Interviewer: The target is a Bacteroidota protein containing a type I restriction enzyme R protein N-terminal domain.

Target sequence: MKSLNLPPFEYKVKKQNGQIWIFDMIRKRYVVLTPEEWVRQHFIHFLIESKGYPAQLIAVEKEIQVCGMKRRFDLVCYDRQANPYLIVECKAPSVALSQAVFDQAFQYNLSIAARFIAITNGCLHFCGEISGNGKFQMLAEIPNFCG

Starting binder: MSPAFRRFIAQLREILPPELFERLVRALAAAGIRSAKRAFAFLLPHPALPPAIRERLFAAMQREAERRAELYGGRLAGADDDE

In silico complex, binder last:
Amino acid sequence: MKSLNLPPFEYKVKKQNGQIWIFDMIRKRYVVLTPEEWVRQHFIHFLIESKGYPAQLIAVEKEIQVCGMKRRFDLVCYDRQANPYLIVECKAPSVALSQAVFDQAFQYNLSIAARFIAITNGCLHFCGEISGNGKFQMLAEIPNFCG
Amino acid sequence: MSPAFRRFIAQLREILPPELFERLVRALAAAGIRSAKRAFAFLLPHPALPPAIRERLFAAMQREAERRAELYGGRLAGADDDE
Repeated sequence: MKSLNLPPFEYKVKKQNGQIWIFDMIRKRYVVLTPEEWVRQHFIHFLIESKGYPAQLIAVEKEIQVCGMKRRFDLVCYDRQANPYLIVECKAPSVALSQAVFDQAFQYNLSIAARFIAITNGCLHFCGEISGNGKFQMLAEIPNFCG
Repeated sequence: MSPAFRRFIAQLREILPPELFERLVRALAAAGIRSAKRAFAFLLPHPALPPAIRERLFAAMQREAERRAELYGGRLAGADDDE
């Protein structure tokens, strides 16, 4: 398994039906361990343990209506007023990040109005802030929770 | 100058025409930017940067991120900080 650019965490795994399953502490169930899921689980723990995001304000694989269509986001983090604060799109480590990948996530966020958008493949993490005026600013790192 | 920042500047020199390189390096210096992460965040949306160069910057940052992942094995908290 490829080394990630994210802190290790304590995880629970099991084998079932020839597949490996990993415990998701947010959804409180085992899910099939894929390369993308490996990134998602690492990023969840990174947000909680390193960036101070409250676990109870994180939703995983959340469906949200965007432009009359339902979209599923990998992670949605809320502020203390229950407004979207950060959305995260997780990719498998083999997927190269690009401006086009980020632009797609930005378009989806126009309907959600989260303050921050992040994309990660477990090695490179890309983040931007959208102000109340809709102006975009690239950030050097994932923001600490200040919601 | 951190090793990561030096490598980033070396990558810029390789991918940019010389006059654009000097202009953007002066802009970084004028903005007080001394880390690879801040430089990338500053330059990526910069209006002087051609789209093809933006994609090469993403590729360079991906290579740097892979290098860090291999060196630190996922022990990133302090290693994600700019030096």

Designer: Every structure and outcome here is a computational prediction, not a laboratory measurement.

Interviewer: The first mutant is Lys37→Asp, in binder helix 3, where lysine just grazes the target's Ala140. Is it worth keeping?

Designer: Yes, predicted binding improves, making this the best design so far. Asp37 rests against Ala140 and the binder shifts, bringing its Arg38 onto Ala140 and its Arg68 and Tyr72 onto the target's Asn5. The gain may come from that repositioning.

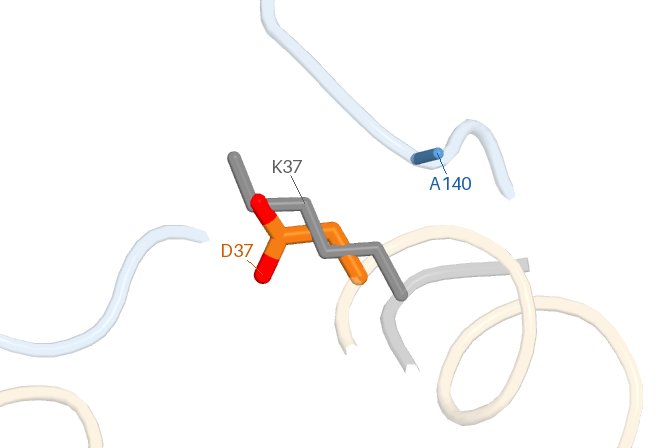
Lys37→Asp beside Ala140, with the old side chain gray, the new one orange and target residues blue. These views use one predicted model apiece and draw its polar contacts as dashes; the text counts only contacts that most of the models share.

Interviewer: In helix 4, Arg54 brushes the target's Gln99, and Ala69 contacts its Leu4 and Asn5. Does Arg54→Thr + Ala69→Tyr hold on more tightly?

Designer: No, its predicted grip is far looser, with no reliable binding position. Tyrosine may be too bulky there, but either mutation could be responsible.

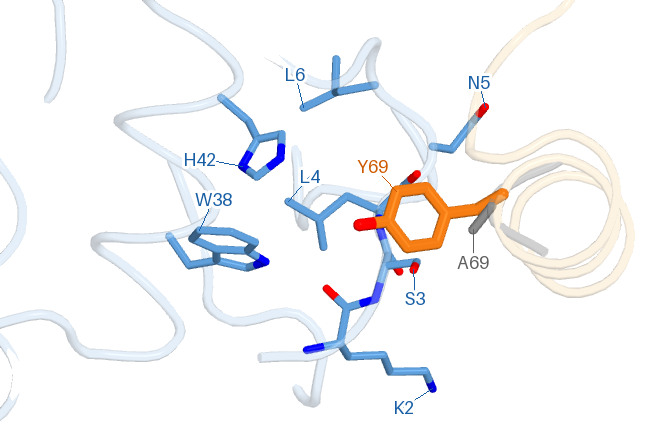
Ala69→Tyr laid onto the earlier pose, near target residues including Leu4, Asn5 and Leu6.

Interviewer: Met61, in helix 4, lies against the target's Leu124. What does Met61→Tyr do to the interaction?

Designer: It greatly loosens the modelled interaction, leaving the placement uncertain. Flexible methionine probably fits against leucine better than a rigid ring with a hydroxyl.

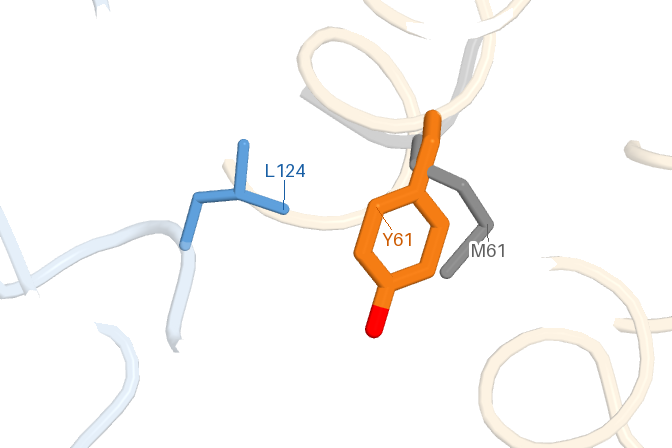
Met61→Tyr beside the target's Leu124.

Interviewer: Arg54→Ala + Asp81→Pro changes the residue grazing the target's Gln99 and a tail residue with no stable contact. Is it an improvement?

Designer: No, a predicted step backward, without a dependable pose. Such marginal contacts don't explain it.

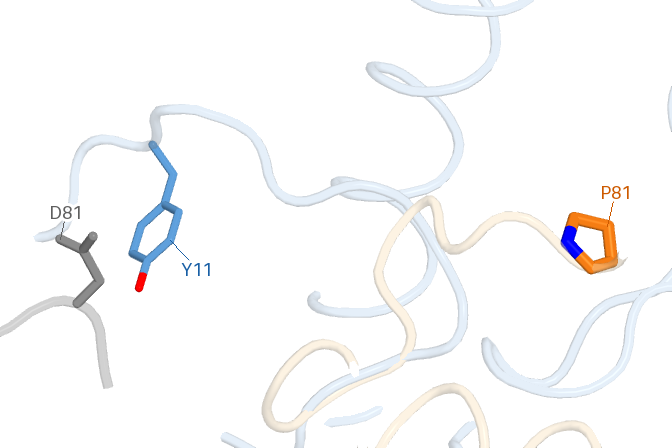
Asp81→Pro laid onto the earlier pose, near the target's Tyr11.

Interviewer: Ala41, in helix 3, nestles against the target's Met138, Leu139 and Ala140. Does binding go down after Ala41→Thr?

Designer: Yes, predicted binding falls, and the docking becomes doubtful. This spot probably lacks room for a branched, polar side chain.

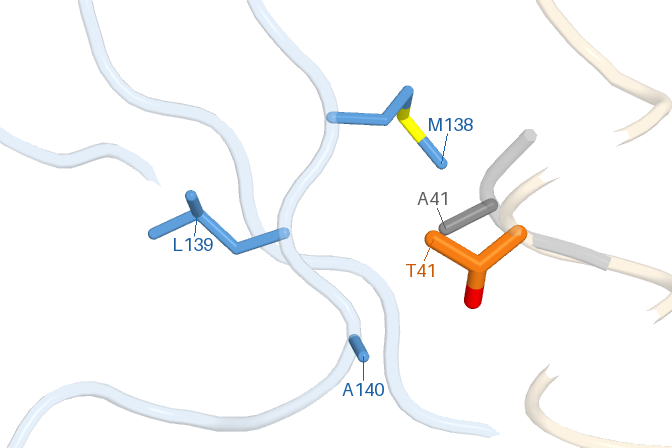
Ala41→Thr beside the target's Met138, Leu139 and Ala140.

Interviewer: Phe58, in helix 4, touches the target's Ser98, Gln99 and Phe126. Is Phe58→Leu an upgrade?

Designer: It's predicted to be a sideways move, so phenylalanine stays. Leucine loses Gln99 but keeps Ser98 and Phe126, suggesting that a smaller hydrophobic group suffices in this design.

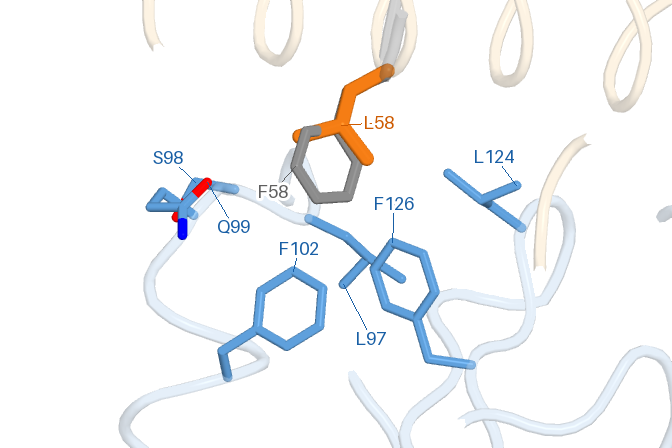
Phe58→Leu among target residues including Ser98, Gln99 and Phe126.

Interviewer: Ala65, in helix 4, meets the target's Cys123 and Leu124, while Asp81 has no regular partner. Would Ala65→Lys + Asp81→Tyr be worth adopting?

Designer: No, predicted binding declines sharply, and no convincing complex emerges. A long, charged lysine may suit that nonpolar patch poorly, though the tail mutation could contribute.

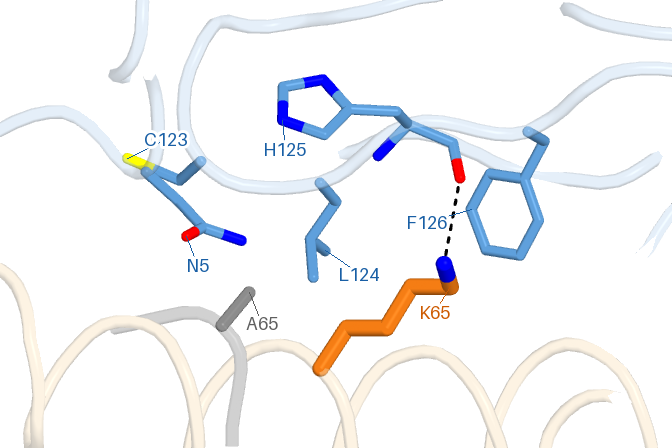
Ala65→Lys near target residues including Cys123 and Leu124.

Interviewer: Does Arg54→Gln alone, at the edge of the target's Gln99, give a tighter hold?

Designer: No, the modelled hold weakens and the pose is unsure. Arginine's faint contact offers no clear explanation.

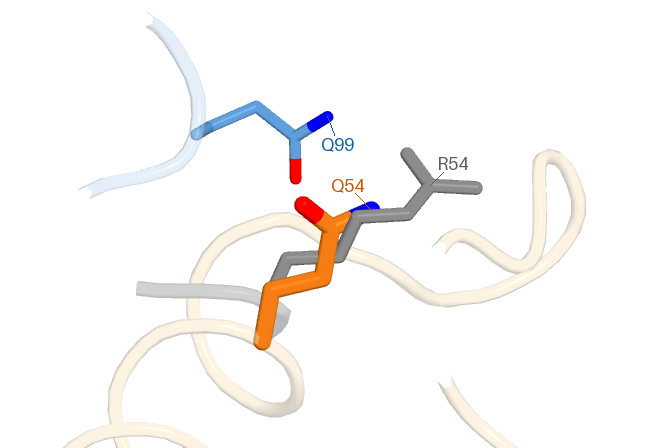
Arg54→Gln laid onto the earlier pose, beside the target's Gln99.

Interviewer: Tyr72, in helix 4, spans the target's Asn5, Leu6, Pro7 and Pro8. What does Tyr72→Thr do?

Designer: It loosens the predicted interaction, with no trustworthy placement. Threonine is probably too small to cover that stretch as a ring does.

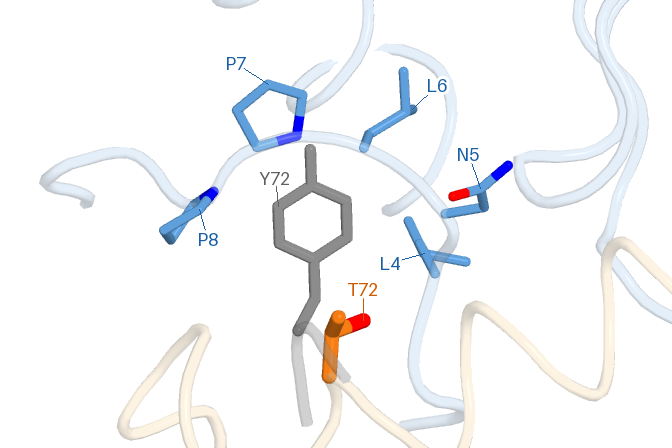
Tyr72→Thr beside target residues Leu4 through Pro8.

Interviewer: The binder's Arg38 leans on the target's Ala140, and Arg68 on its Asn5. Does Arg38→Leu + Arg68→Asn improve on the best design so far?

Designer: No, it's a large predicted step backward, lacking a credible pose. Shorter, uncharged replacements may not sustain those contacts, but their effects can't be separated.

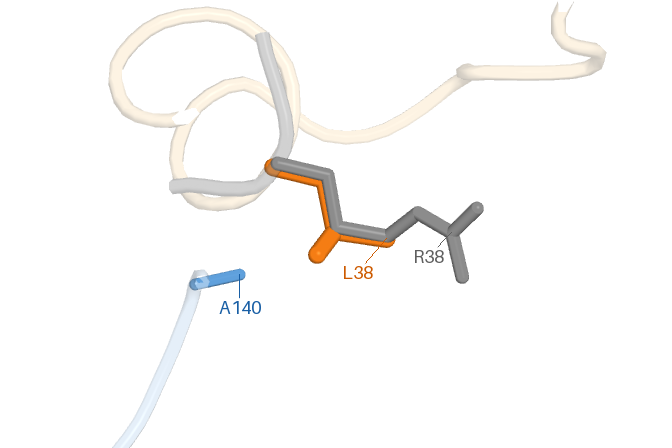
Arg38→Leu laid onto the earlier pose, beside the target's Ala140.

Interviewer: Back at the arginine skimming the target's Gln99, does binding drop after Arg54→Val?

Designer: No, it stays level in the prediction, and arginine is retained. Valine also only skims Gln99. Neither length nor charge seems essential, which leaves the loss with glutamine unexplained.

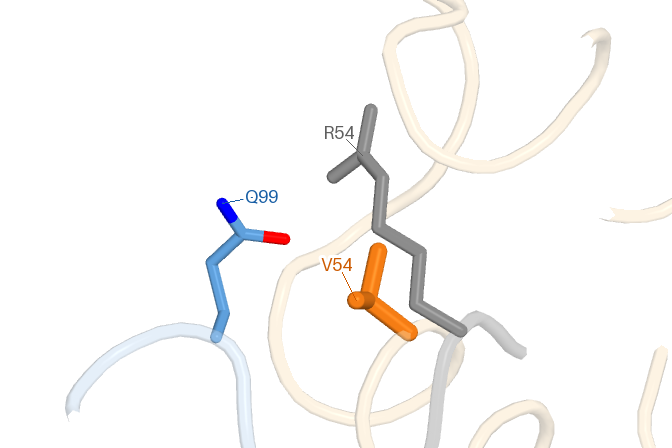
Arg54→Val beside the target's Gln99.

Interviewer: In helix 3, Leu44 touches the target's Met138 and Pro45 has no lasting contact. Arg54 still grazes Gln99. Is Leu44→Phe + Pro45→Asn + Arg54→Gln an upgrade?

Designer: Yes, a large predicted upgrade, and now the best design so far. Phe44 contacts the target's Phe136 and Met138. Asn45 lies against Gln137 and Met138, hydrogen-bonding to the latter's backbone, while Gln54 hydrogen-bonds to Gln99.

The binder shifts too. Phe58 reaches Met138, Met61 reaches Phe126 and Glu55 gains a backbone hydrogen bond with Gln99, while Arg68 and Ala69 leave the target's N-terminal loop. Fuller packing and new hydrogen bonds plausibly explain the gain, but this mutant cannot apportion credit. Since Gln54 alone fared worse, its value may depend on the other mutations.

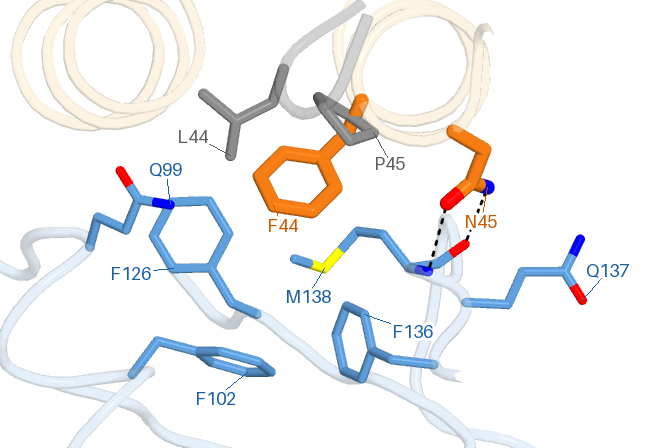
Leu44→Phe + Pro45→Asn among target residues including Phe136, Gln137 and Met138.

Interviewer: The binder's Ala65 now sits on the target's Leu124, and Arg68 only brushes Asn5 and Cys123. Is Ala65→Glu + Arg68→Tyr worth keeping?

Designer: No, computed binding falls steeply and the pose becomes unreliable. Both mutants placing a long, charged residue at 65 fare badly, hinting that it should stay small and nonpolar, though neither isolates it.

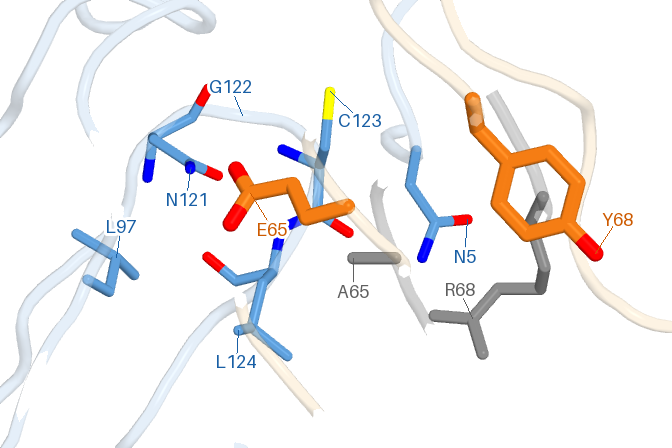
Ala65→Glu + Arg68→Tyr laid onto the earlier pose, near target residues including Asn5, Cys123 and Leu124.

Interviewer: Leu24, in helix 2, makes no consistent target contact. Does Leu24→Ser grip more tightly?

Designer: No, the predicted grip slackens. Serine makes no consistent contact either, so perhaps losing leucine destabilizes the binder's own fold.

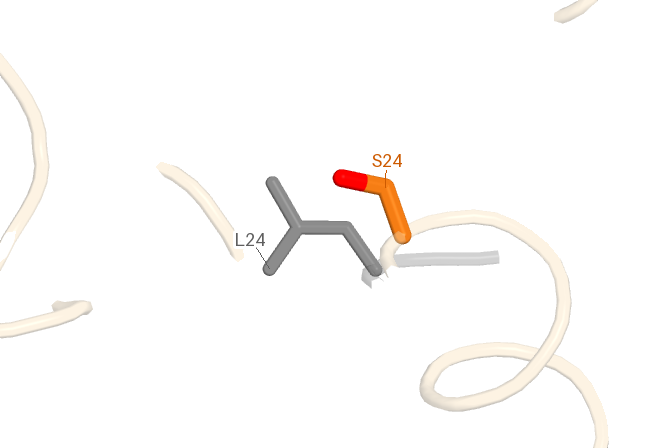
Leu24→Ser, with no target residue close enough to draw.

Interviewer: The binder's Met1 has no settled contact, and Glu55, in helix 4, makes that backbone hydrogen bond with the target's Gln99. What does Met1→Gln + Glu55→Pro do?

Designer: It tightens the predicted interaction and becomes the best design so far. Pro55 presses against Gln99, Arg68 regains the target's Asn5, and Gln1 remains unengaged. Proline's rigid ring may suit this spot, though a contribution from Gln1 can't be excluded.

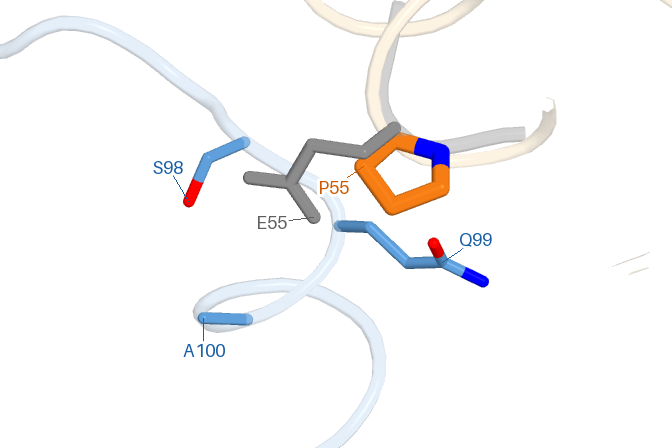
Glu55→Pro beside the target's Ser98, Gln99 and Ala100.

Interviewer: Asp37 now just grazes the target's Ala140, and Phe44 contacts Phe136 and Met138. Gln62, in helix 4, touches Ala96 and Leu124 and hydrogen-bonds to Leu97's backbone. Is Asp37→Val + Phe44→Val + Gln62→Ile an improvement?

Designer: No, it's predicted to be far worse. Val37 meets Ala140, but Val44 keeps only Met138. Ile62 touches Leu124 and Phe126, and its side chain cannot hydrogen-bond. The binder's Phe58, Met61 and Arg68 also lose the target's Ser98, Leu124 and Asn5, respectively. Losing the ring, the hydrogen bond or both may be responsible.

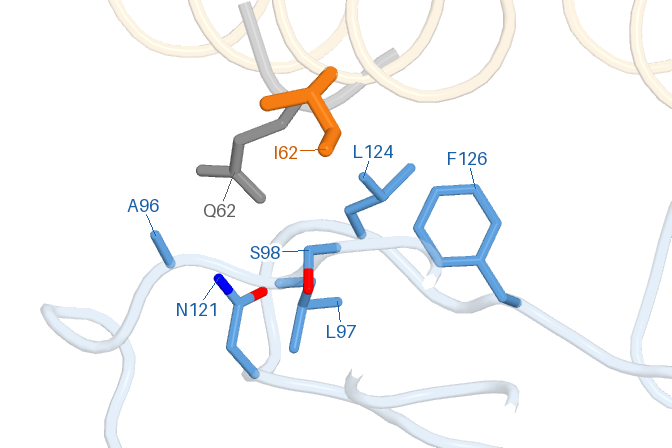
Gln62→Ile among target residues including Ala96, Leu97, Leu124 and Phe126.

Interviewer: Phe44→Leu alone restores the starting residue where the ring meets the target's Phe136 and Met138. Does binding go down?

Designer: Yes, predicted binding drops heavily. Leucine touches Phe126 and Met138 but misses Phe136, and the binder shifts. Its Phe40 loses Met138, Pro55 loses Gln99, and Gln54 keeps contact with Gln99 without the hydrogen bond. New contacts, Phe58 with the target's Leu97 and Gln62 with its Asn121, don't compensate. This isolates Phe44, whose reach to Phe136 probably anchors the pose.

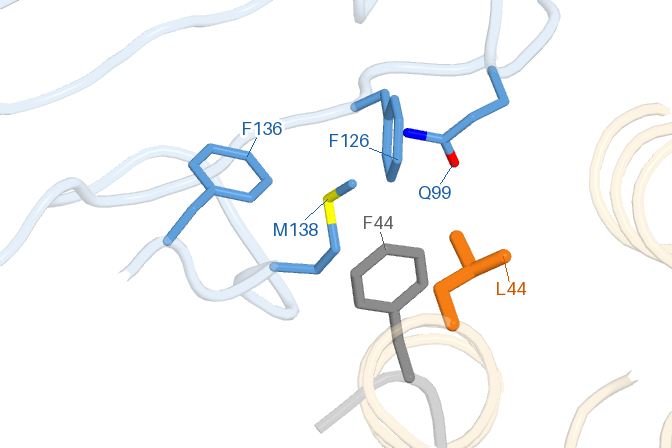
Phe44→Leu among the target's Gln99, Phe126, Phe136 and Met138.

Interviewer: Which design is best overall?

Designer: The one carrying Met1→Gln + Lys37→Asp + Leu44→Phe + Pro45→Asn + Arg54→Gln + Glu55→Pro. It is predicted to bind far better than the start, with a confidently modelled interface.

Final binder: QSPAFRRFIAQLREILPPELFERLVRALAAAGIRSADRAFAFLFNHPALPPAIQPRLFAAMQREAERRAELYGGRLAGADDDE

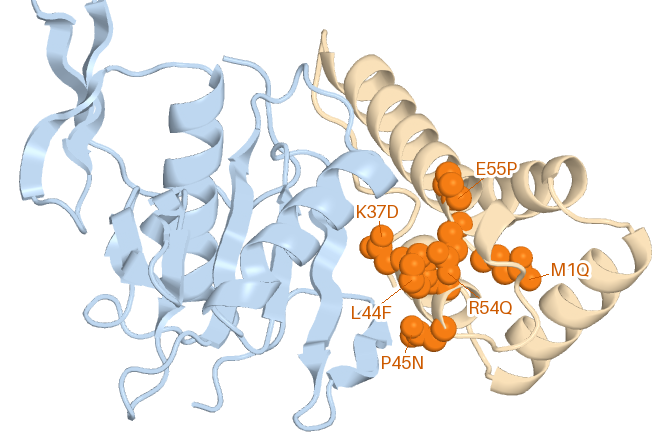
The final complex, with the target pale blue, the binder pale orange and side chains that differ from the start as orange spheres.

Interviewer: What does this target want from a binder?

Designer: The predictions favor hydrophobic coverage of the target's Leu124, Phe126, Phe136 and Met138 by helices 3 and 4. The clearest preference is phenylalanine at binder position 44, supported by Phe40, flexible Met61 and a hydrophobic residue at 58. Position 41, and probably 65, should stay small.

Around that core, they favor polar side chains that hydrogen-bond: Asn45 and Gln62 to the target's backbone, and Gln54, in this combination, to its Gln99, which Pro55 also contacts. Aspartate is preferred over lysine at 37, and Arg38, Arg68 and Tyr72 seem worth retaining at the edges.

They argue against shrinking 44 or 72, threonine at 41, tyrosine at 61, probably charge at 65, and serine at 24, even though that position lies outside the interface.